Side-chain edits in a nanobody modeled against a Streptomyces RelE/ParE family toxin

The target is a RelE/ParE family toxin from a type II toxin-antitoxin system of Streptomyces, and the sequence used may be one domain of the protein.

Target sequence: MTGWEFEYDGHALASWSALPAEQRLHLDGIAARLVAAAEVKYPDDPEYGDPGVSALLQVAETPWVVSYQLHRPRRRVYIVQILGPSA

The binder is a nanobody (VHH) of 113 residues, numbered sequentially along the chain and not by an antibody scheme.

Starting design: DVQLQASGGGSVQAGGSLRLSCVASQNISSFIVMGWYRQVPGSQRERVALIFDGLLIYAGSVEGRFTISRDNAKNSIYLQMNNLKPEDSAVYYCRARGTRAYWGQGTQVTVSS

The site on the target combines a helical stretch from Asp28 to Val40, the nearby Pro43, and the N-terminal segment that includes Trp4, Glu5 and Phe6. All structures and binding outcomes below are predictions from modeling, and none is measured. Each trial edits the best design so far, called the parent, and is compared with it. Edits always refer to binder positions.

Trial 1. When Arg100His is applied, predicted binding stays about the same. Neither arginine nor histidine at this CDR3 position keeps a consistent contact with the target, so the exchange appears to cost little in this parent. The binder's Val33 gains a contact with target Ala36, without evident benefit. The starting design remains the parent.

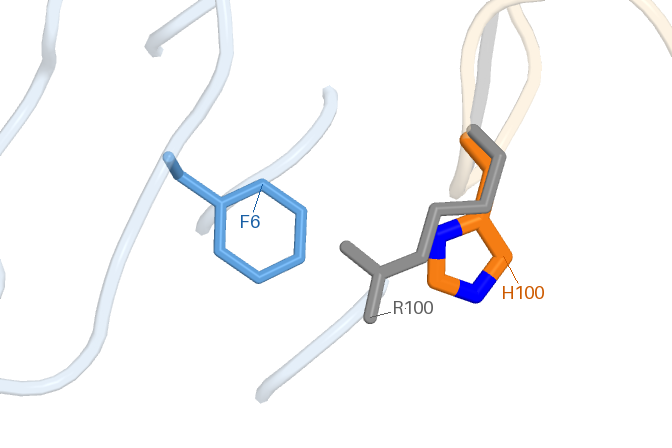
Arg100His near target Phe6, with the old side chain in gray, the new one in orange and target residues in blue. Only one of the repeated predictions is pictured each time, with dashes for its possible hydrogen bonds; some don't hold up in repeat predictions, and the text doesn't count them.

Trial 2. For Ile32Leu, the predicted effect on binding is neutral. Ile32 in CDR1 lies against Ala32, Arg33 and Ala36 of the target helix, and leucine keeps the first two. The binder's Phe52 also loses target Ala37, while its Val33 and Arg95 gain target Ala36 and Gly3, respectively. A hydrophobic side chain of the same size seems to redistribute the packing without improving it. The edit is not kept.

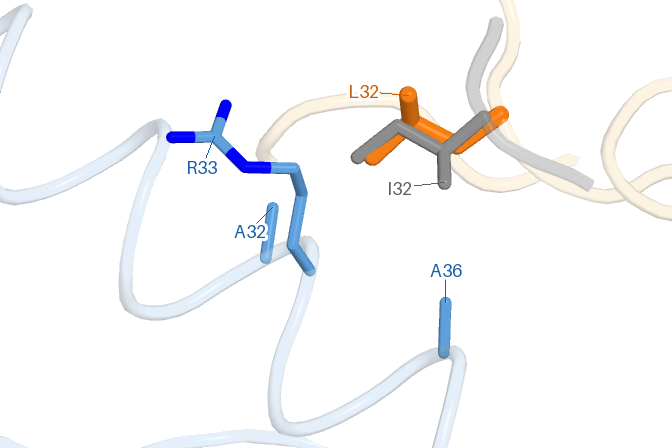
Ile32Leu beside target Ala32, Arg33 and Ala36.

Trial 3. With Arg97Tyr in place, the target is predicted to be engaged less well than by the parent. Arg97 in CDR3 forms a salt bridge with target Glu5, donates a hydrogen bond to the backbone of target Trp4 and rests against target Val35. The tyrosine variant cannot be placed reliably on the target. A rigid, neutral ring probably cannot replace a flexible cation that links the strand and the helix, and Arg97 stays.

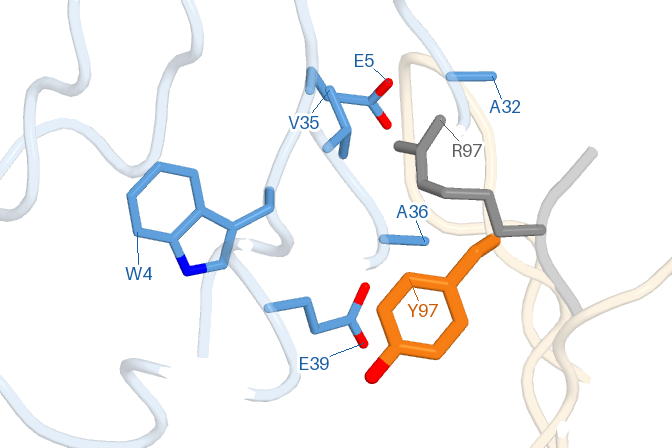
Arg97Tyr overlaid on the parent's pose, with target Trp4, Glu5, Ala32, Val35, Ala36 and Glu39.

Trial 4. When Arg95Leu is applied, modeled binding weakens. Arg95, at the base of CDR3, forms a salt bridge with target Glu39, and without it the model finds no dependable binding arrangement. Leucine is shorter and offers the carboxylate neither a charge nor a hydrogen bond, which may explain the loss. The parent is unchanged.

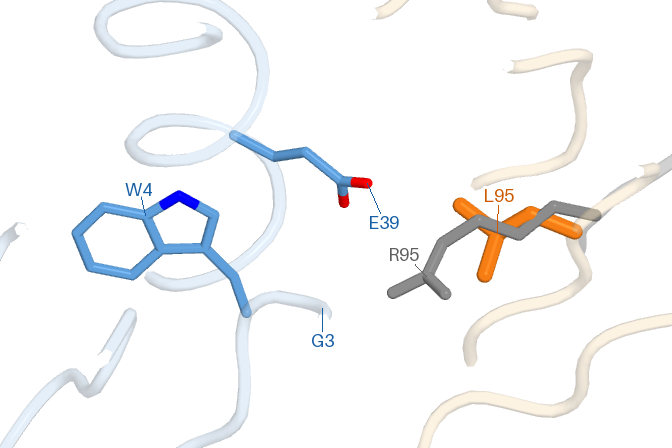
Arg95Leu with target Gly3, Trp4 and Glu39.

Trial 5. For Phe52Val, the computed outcome is unfavorable. The ring of Phe52 in CDR2 covers target Ala36, Ala37 and Val40, a nonpolar patch of short side chains. The position of the valine variant on the target is uncertain. Because the patch projects so little, the binder probably has to supply the bulk, and valine has too little. The edit is discarded.

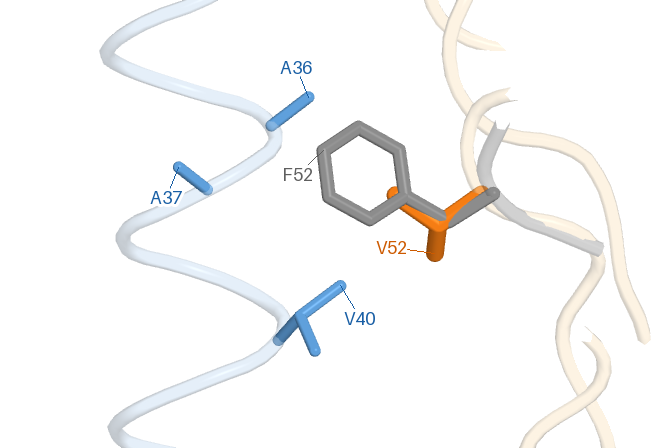
Phe52Val overlaid on the parent's pose, with target Ala36, Ala37 and Val40.

Trial 6. With Val33Leu in place, the target is predicted to be engaged far better than by the parent. Val33 in CDR1 only grazes target Ala36 and Glu39, whereas leucine sits firmly against both. The binder's Arg95 also comes to lie against Glu39, in addition to pairing with its charge. The longer side chain likely fills a gap over the helix and tightens the fit around that salt bridge. This variant becomes the parent.

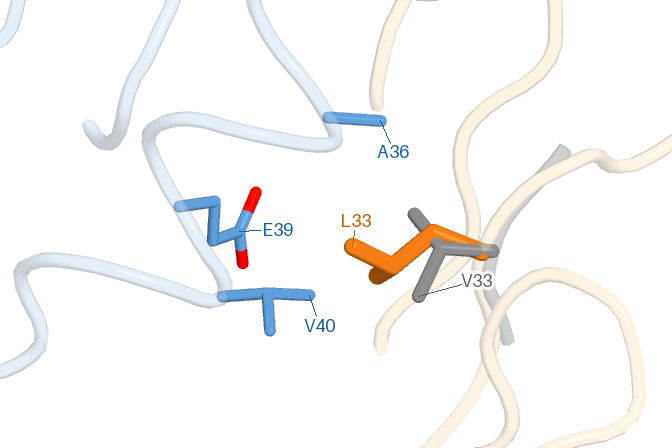
Val33Leu with target Ala36, Glu39 and Val40.

Trial 7. When Arg95Val is applied, binding is expected to weaken sharply. In this parent, Arg95 both leans on and pairs with target Glu39, and it hydrogen-bonds to the backbone of target Trp4. The valine variant yields no trustworthy model of the complex. As with leucine, a short nonpolar side chain presumably leaves these polar groups unserved, and the improved packing at binder position 33 does not compensate. Arg95 is retained.

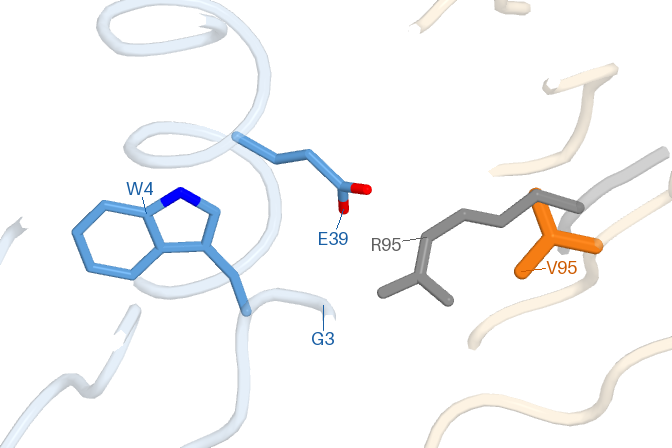
Arg95Val with target Gly3, Trp4 and Glu39.

Trial 8. For Gly98Arg, the predicted effect on binding is favorable. Glycine and arginine alike make only marginal contact with target Ala32, and the changes appear in their CDR3 neighbors. The binder's Arg100 now lies against target Glu5 and forms a salt bridge with it, while its Arg97 trades target Ala36 for Ala32. The benefit therefore seems indirect, perhaps arising from a change in loop shape or from added positive charge near an acidic site. The edit is carried forward with Leu33.

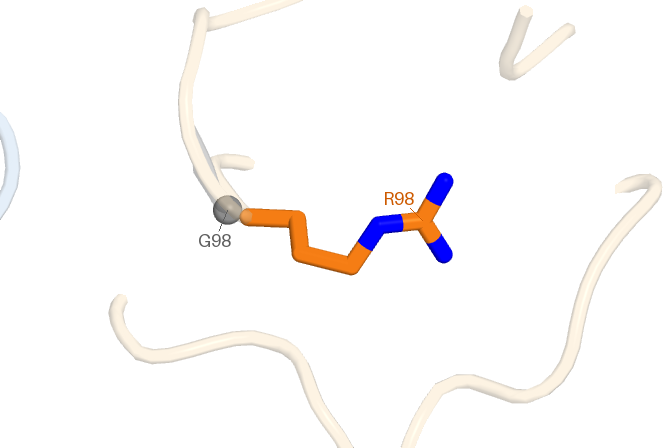
Gly98Arg, with no target residue close enough to be drawn.

Trial 9. With Ile32Arg/Phe52Leu/Arg100Lys in place, the modeled engagement is far worse than the parent's. In the parent, Ile32 contacts target Ala32, Arg33 and Ala36, and Phe52 covers target Ala36, Ala37 and Val40. Arg100 pairs with target Glu5, lies along Glu5 and Phe6, and hydrogen-bonds to the Phe6 backbone. The variant has no reliable placement. It puts a positive charge beside target Arg33, removes an aromatic ring and shortens a CDR3 cation, but these effects cannot be separated. None of the edits is kept.

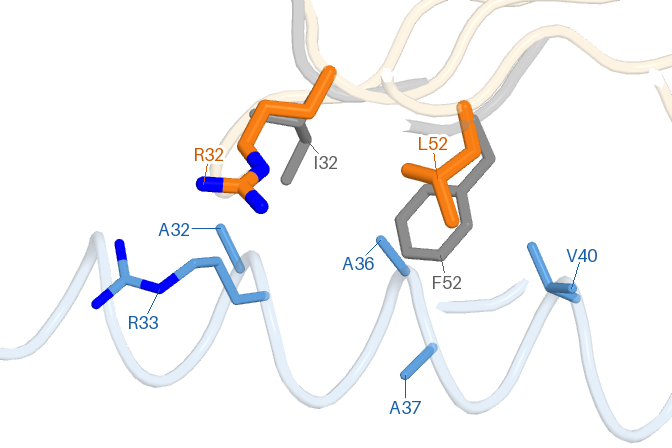
Ile32Arg and Phe52Leu overlaid on the parent's pose, with target Ala32, Arg33, Ala36, Ala37 and Val40.

Trial 10. When Arg95Lys is applied, predicted binding drops steeply. Lysine preserves the salt bridge with target Glu39, but loses arginine's packing against target Gly3 and Glu39 and its hydrogen bond to the target's Trp4 backbone. The binder's Arg100 also releases target Glu5, and its Arg97 leaves target Ala32. Charge alone thus appears insufficient. Together with the leucine and valine results, this suggests a need for the broad guanidinium group, which can serve the carboxylate and the backbone at once. The parent stands.

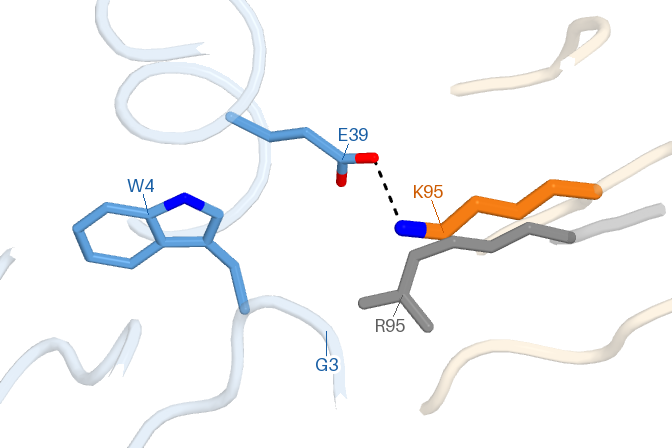
Arg95Lys with target Gly3, Trp4 and Glu39.

Trial 11. For Arg100Leu, the modeled effect on binding is unfavorable. Leucine only brushes target Glu5, giving up the salt bridge, the packing along target Glu5 and Phe6, and the hydrogen bond to the Phe6 backbone. A new contact between the binder's Arg97 and target Ala36 does not offset this. Histidine was probably tolerated here in trial 1 because Arg100 was not yet engaged with the target. The edit is dropped.

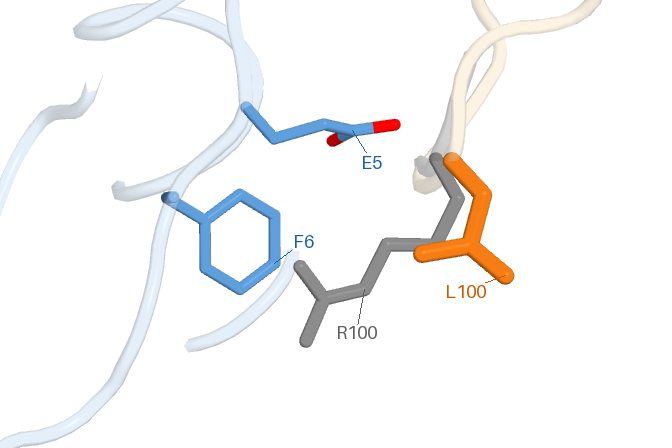
Arg100Leu with target Glu5 and Phe6.

Trial 12. With Arg98Asn in place, the target is predicted to be engaged far less well than by the parent. Asparagine, like arginine, hardly reaches target Ala32, so direct contacts do not explain the result. The losses occur elsewhere, between binder Ile32 and target Ala36, binder Arg97 and target Ala32, and binder Thr99 and target Phe6. Since arginine outperforms both glycine and asparagine, its length or charge may help position the loop. Arg98 stays.

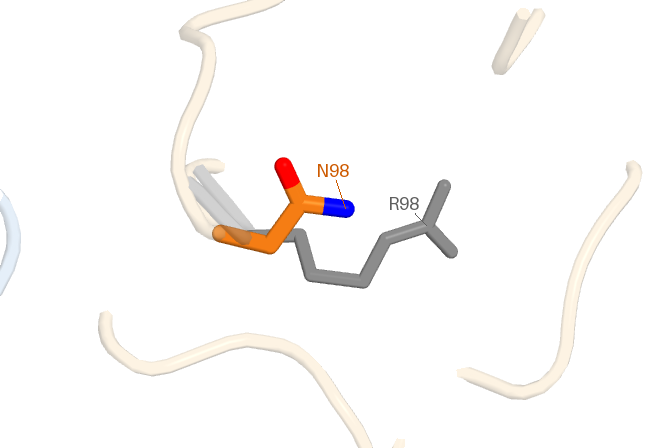
Arg98Asn, with no target residue near enough to be shown.

Trial 13. When Phe52Trp/Ile57Val/Thr99Val is applied, binding is predicted to strengthen. In CDR2, Trp52 keeps target Ala37 and Val40 but loses Ala36, and Val57 only skims the Val40 that isoleucine lay against. In CDR3, Val99 keeps target Phe6 but loses Asp28. Each position gives up some contact, so the contacts do not account for the gain. A broader ring on the helix or a fully nonpolar neighbor for Phe6 could help, but no edit can be credited alone. All three pass into the new parent.

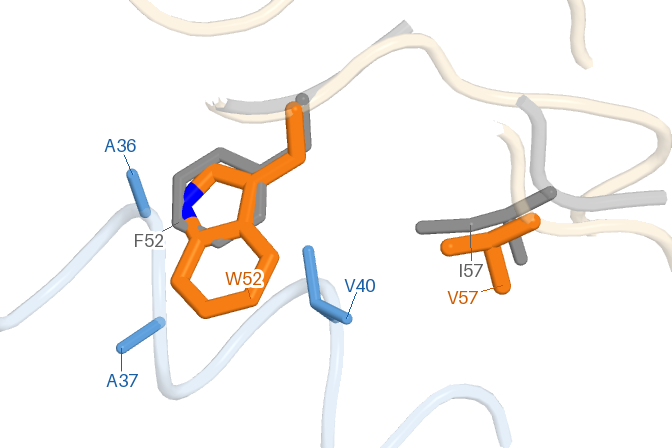
Phe52Trp and Ile57Val with target Ala36, Ala37 and Val40.

Trial 14. For Leu33Arg/Val57Thr/Arg95Asp, the computed outcome is strongly unfavorable. In the parent, Leu33 fits against target Ala36 and Glu39, Val57 is at the edge of target Val40, and Arg95 links target Glu39 to the Trp4 backbone. The model cannot place the variant with confidence. Aspartate would be expected to repel Glu39, in line with the other losses at binder position 95, but the charged residue at 33 and the polar one at 57 may also contribute. The parent is retained.

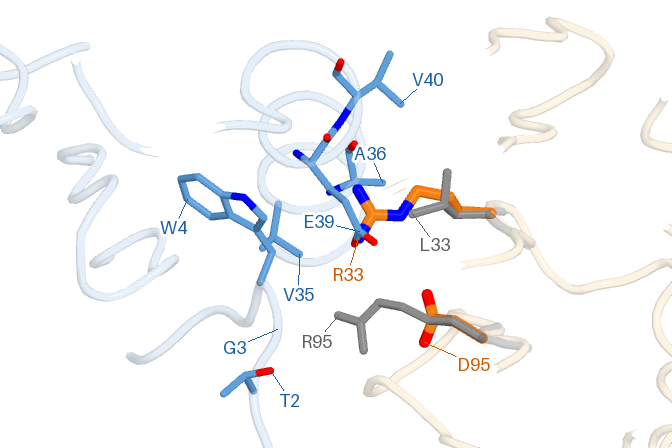
Leu33Arg and Arg95Asp overlaid on the parent's pose, with target Thr2, Gly3, Trp4, Val35, Ala36, Glu39 and Val40.

Trial 15. With Arg100Ser in place, predicted engagement is worse than the parent's. Serine keeps none of arginine's contacts with target Glu5 and Phe6. The backbone hydrogen bond from binder Ala101 to target Glu5 also disappears, as does the salt bridge from binder Arg97 to target Glu39. Since both a small polar residue and leucine fall short, the reach and charge of arginine seem to help hold CDR3 against the target strand. The edit is not adopted.

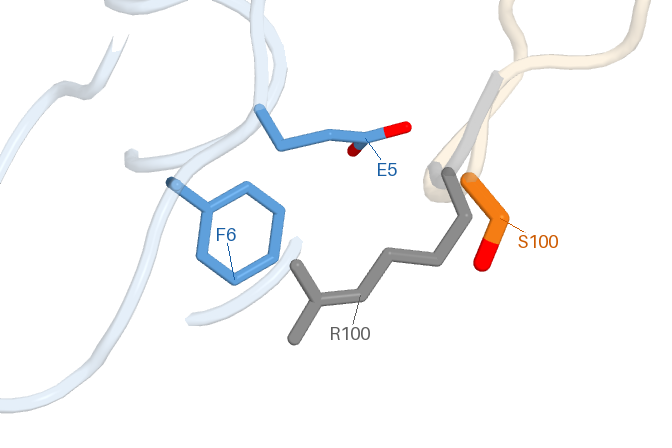
Arg100Ser with target Glu5 and Phe6.

Trial 16. When Leu50Met is applied, modeled binding is essentially unchanged. Leu50 in CDR2 is in slight contact with target Glu39 and Val40, and methionine with Glu39 alone. The binder's Arg95 gains a contact with target Gly3. This peripheral position seems to accept either hydrophobic residue, and the parent keeps Leu50.

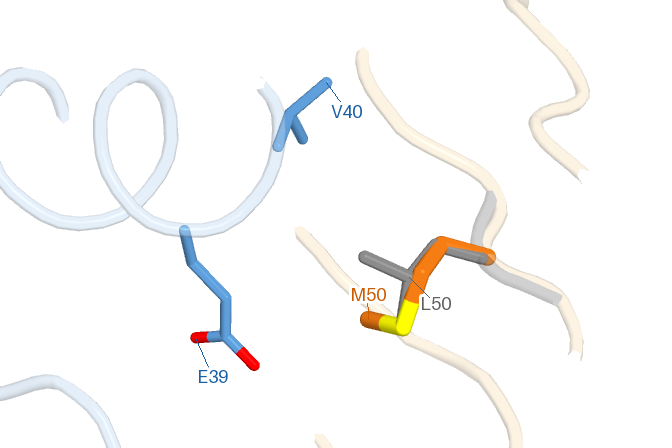
Leu50Met with target Glu39 and Val40.

The best design overall is that of trial 13, which carries Val33Leu/Phe52Trp/Ile57Val/Gly98Arg/Thr99Val. It is predicted to bind far better than the starting design, and its interface is modeled with confidence.

Final design: DVQLQASGGGSVQAGGSLRLSCVASQNISSFILMGWYRQVPGSQRERVALIWDGLLVYAGSVEGRFTISRDNAKNSIYLQMNNLKPEDSAVYYCRARRVRAYWGQGTQVTVSS

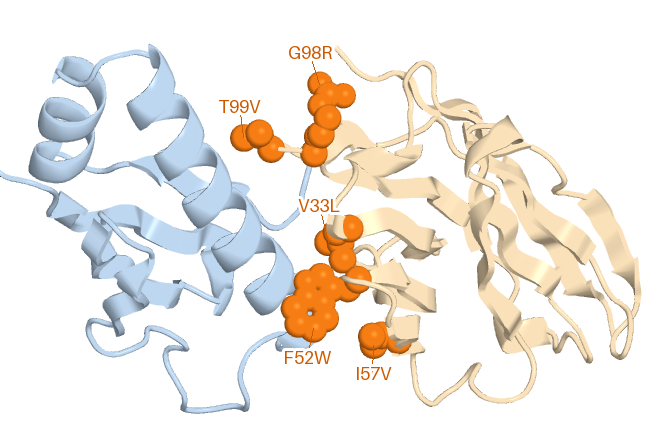
The whole final complex, with the target in pale blue, the binder in pale orange and the side chains that differ from the start as orange spheres.

The predictions favor a binder that meets the target's Glu5, Glu39 and exposed N-terminal backbone with arginines in CDR3. Arg95 joins target Glu39 to the Trp4 backbone, Arg97 pairs with both glutamates, and Arg100 holds target Glu5 and Phe6. Arginine is also preferred at binder position 98, apparently for an indirect reason.

On the target helix, the predictions favor nonpolar side chains with enough reach: isoleucine or leucine at binder position 32, leucine at 33, and a large aromatic at 52 over target Ala37 and Val40. Valine at 57 and 99 is supported only in combination with Trp52.

Untested residues complete the modeled interface. Binder Tyr37 hydrogen-bonds to target Glu39, binder Gln44 to target Asp45 and Arg75, and the binder's Ala101 backbone to target Glu5. Binder Arg47 contacts the target's Val40 backbone and Pro43, and binder Trp103 lies against target Met1 and Thr2.

The predictions argue against replacing Arg95, even with lysine, against tyrosine at 97, asparagine at 98 or valine at 52, and against leucine or serine at 100 once that position reaches target Glu5. Added charge at binder positions 32 and 33 also appears risky, although it was tested only alongside other edits.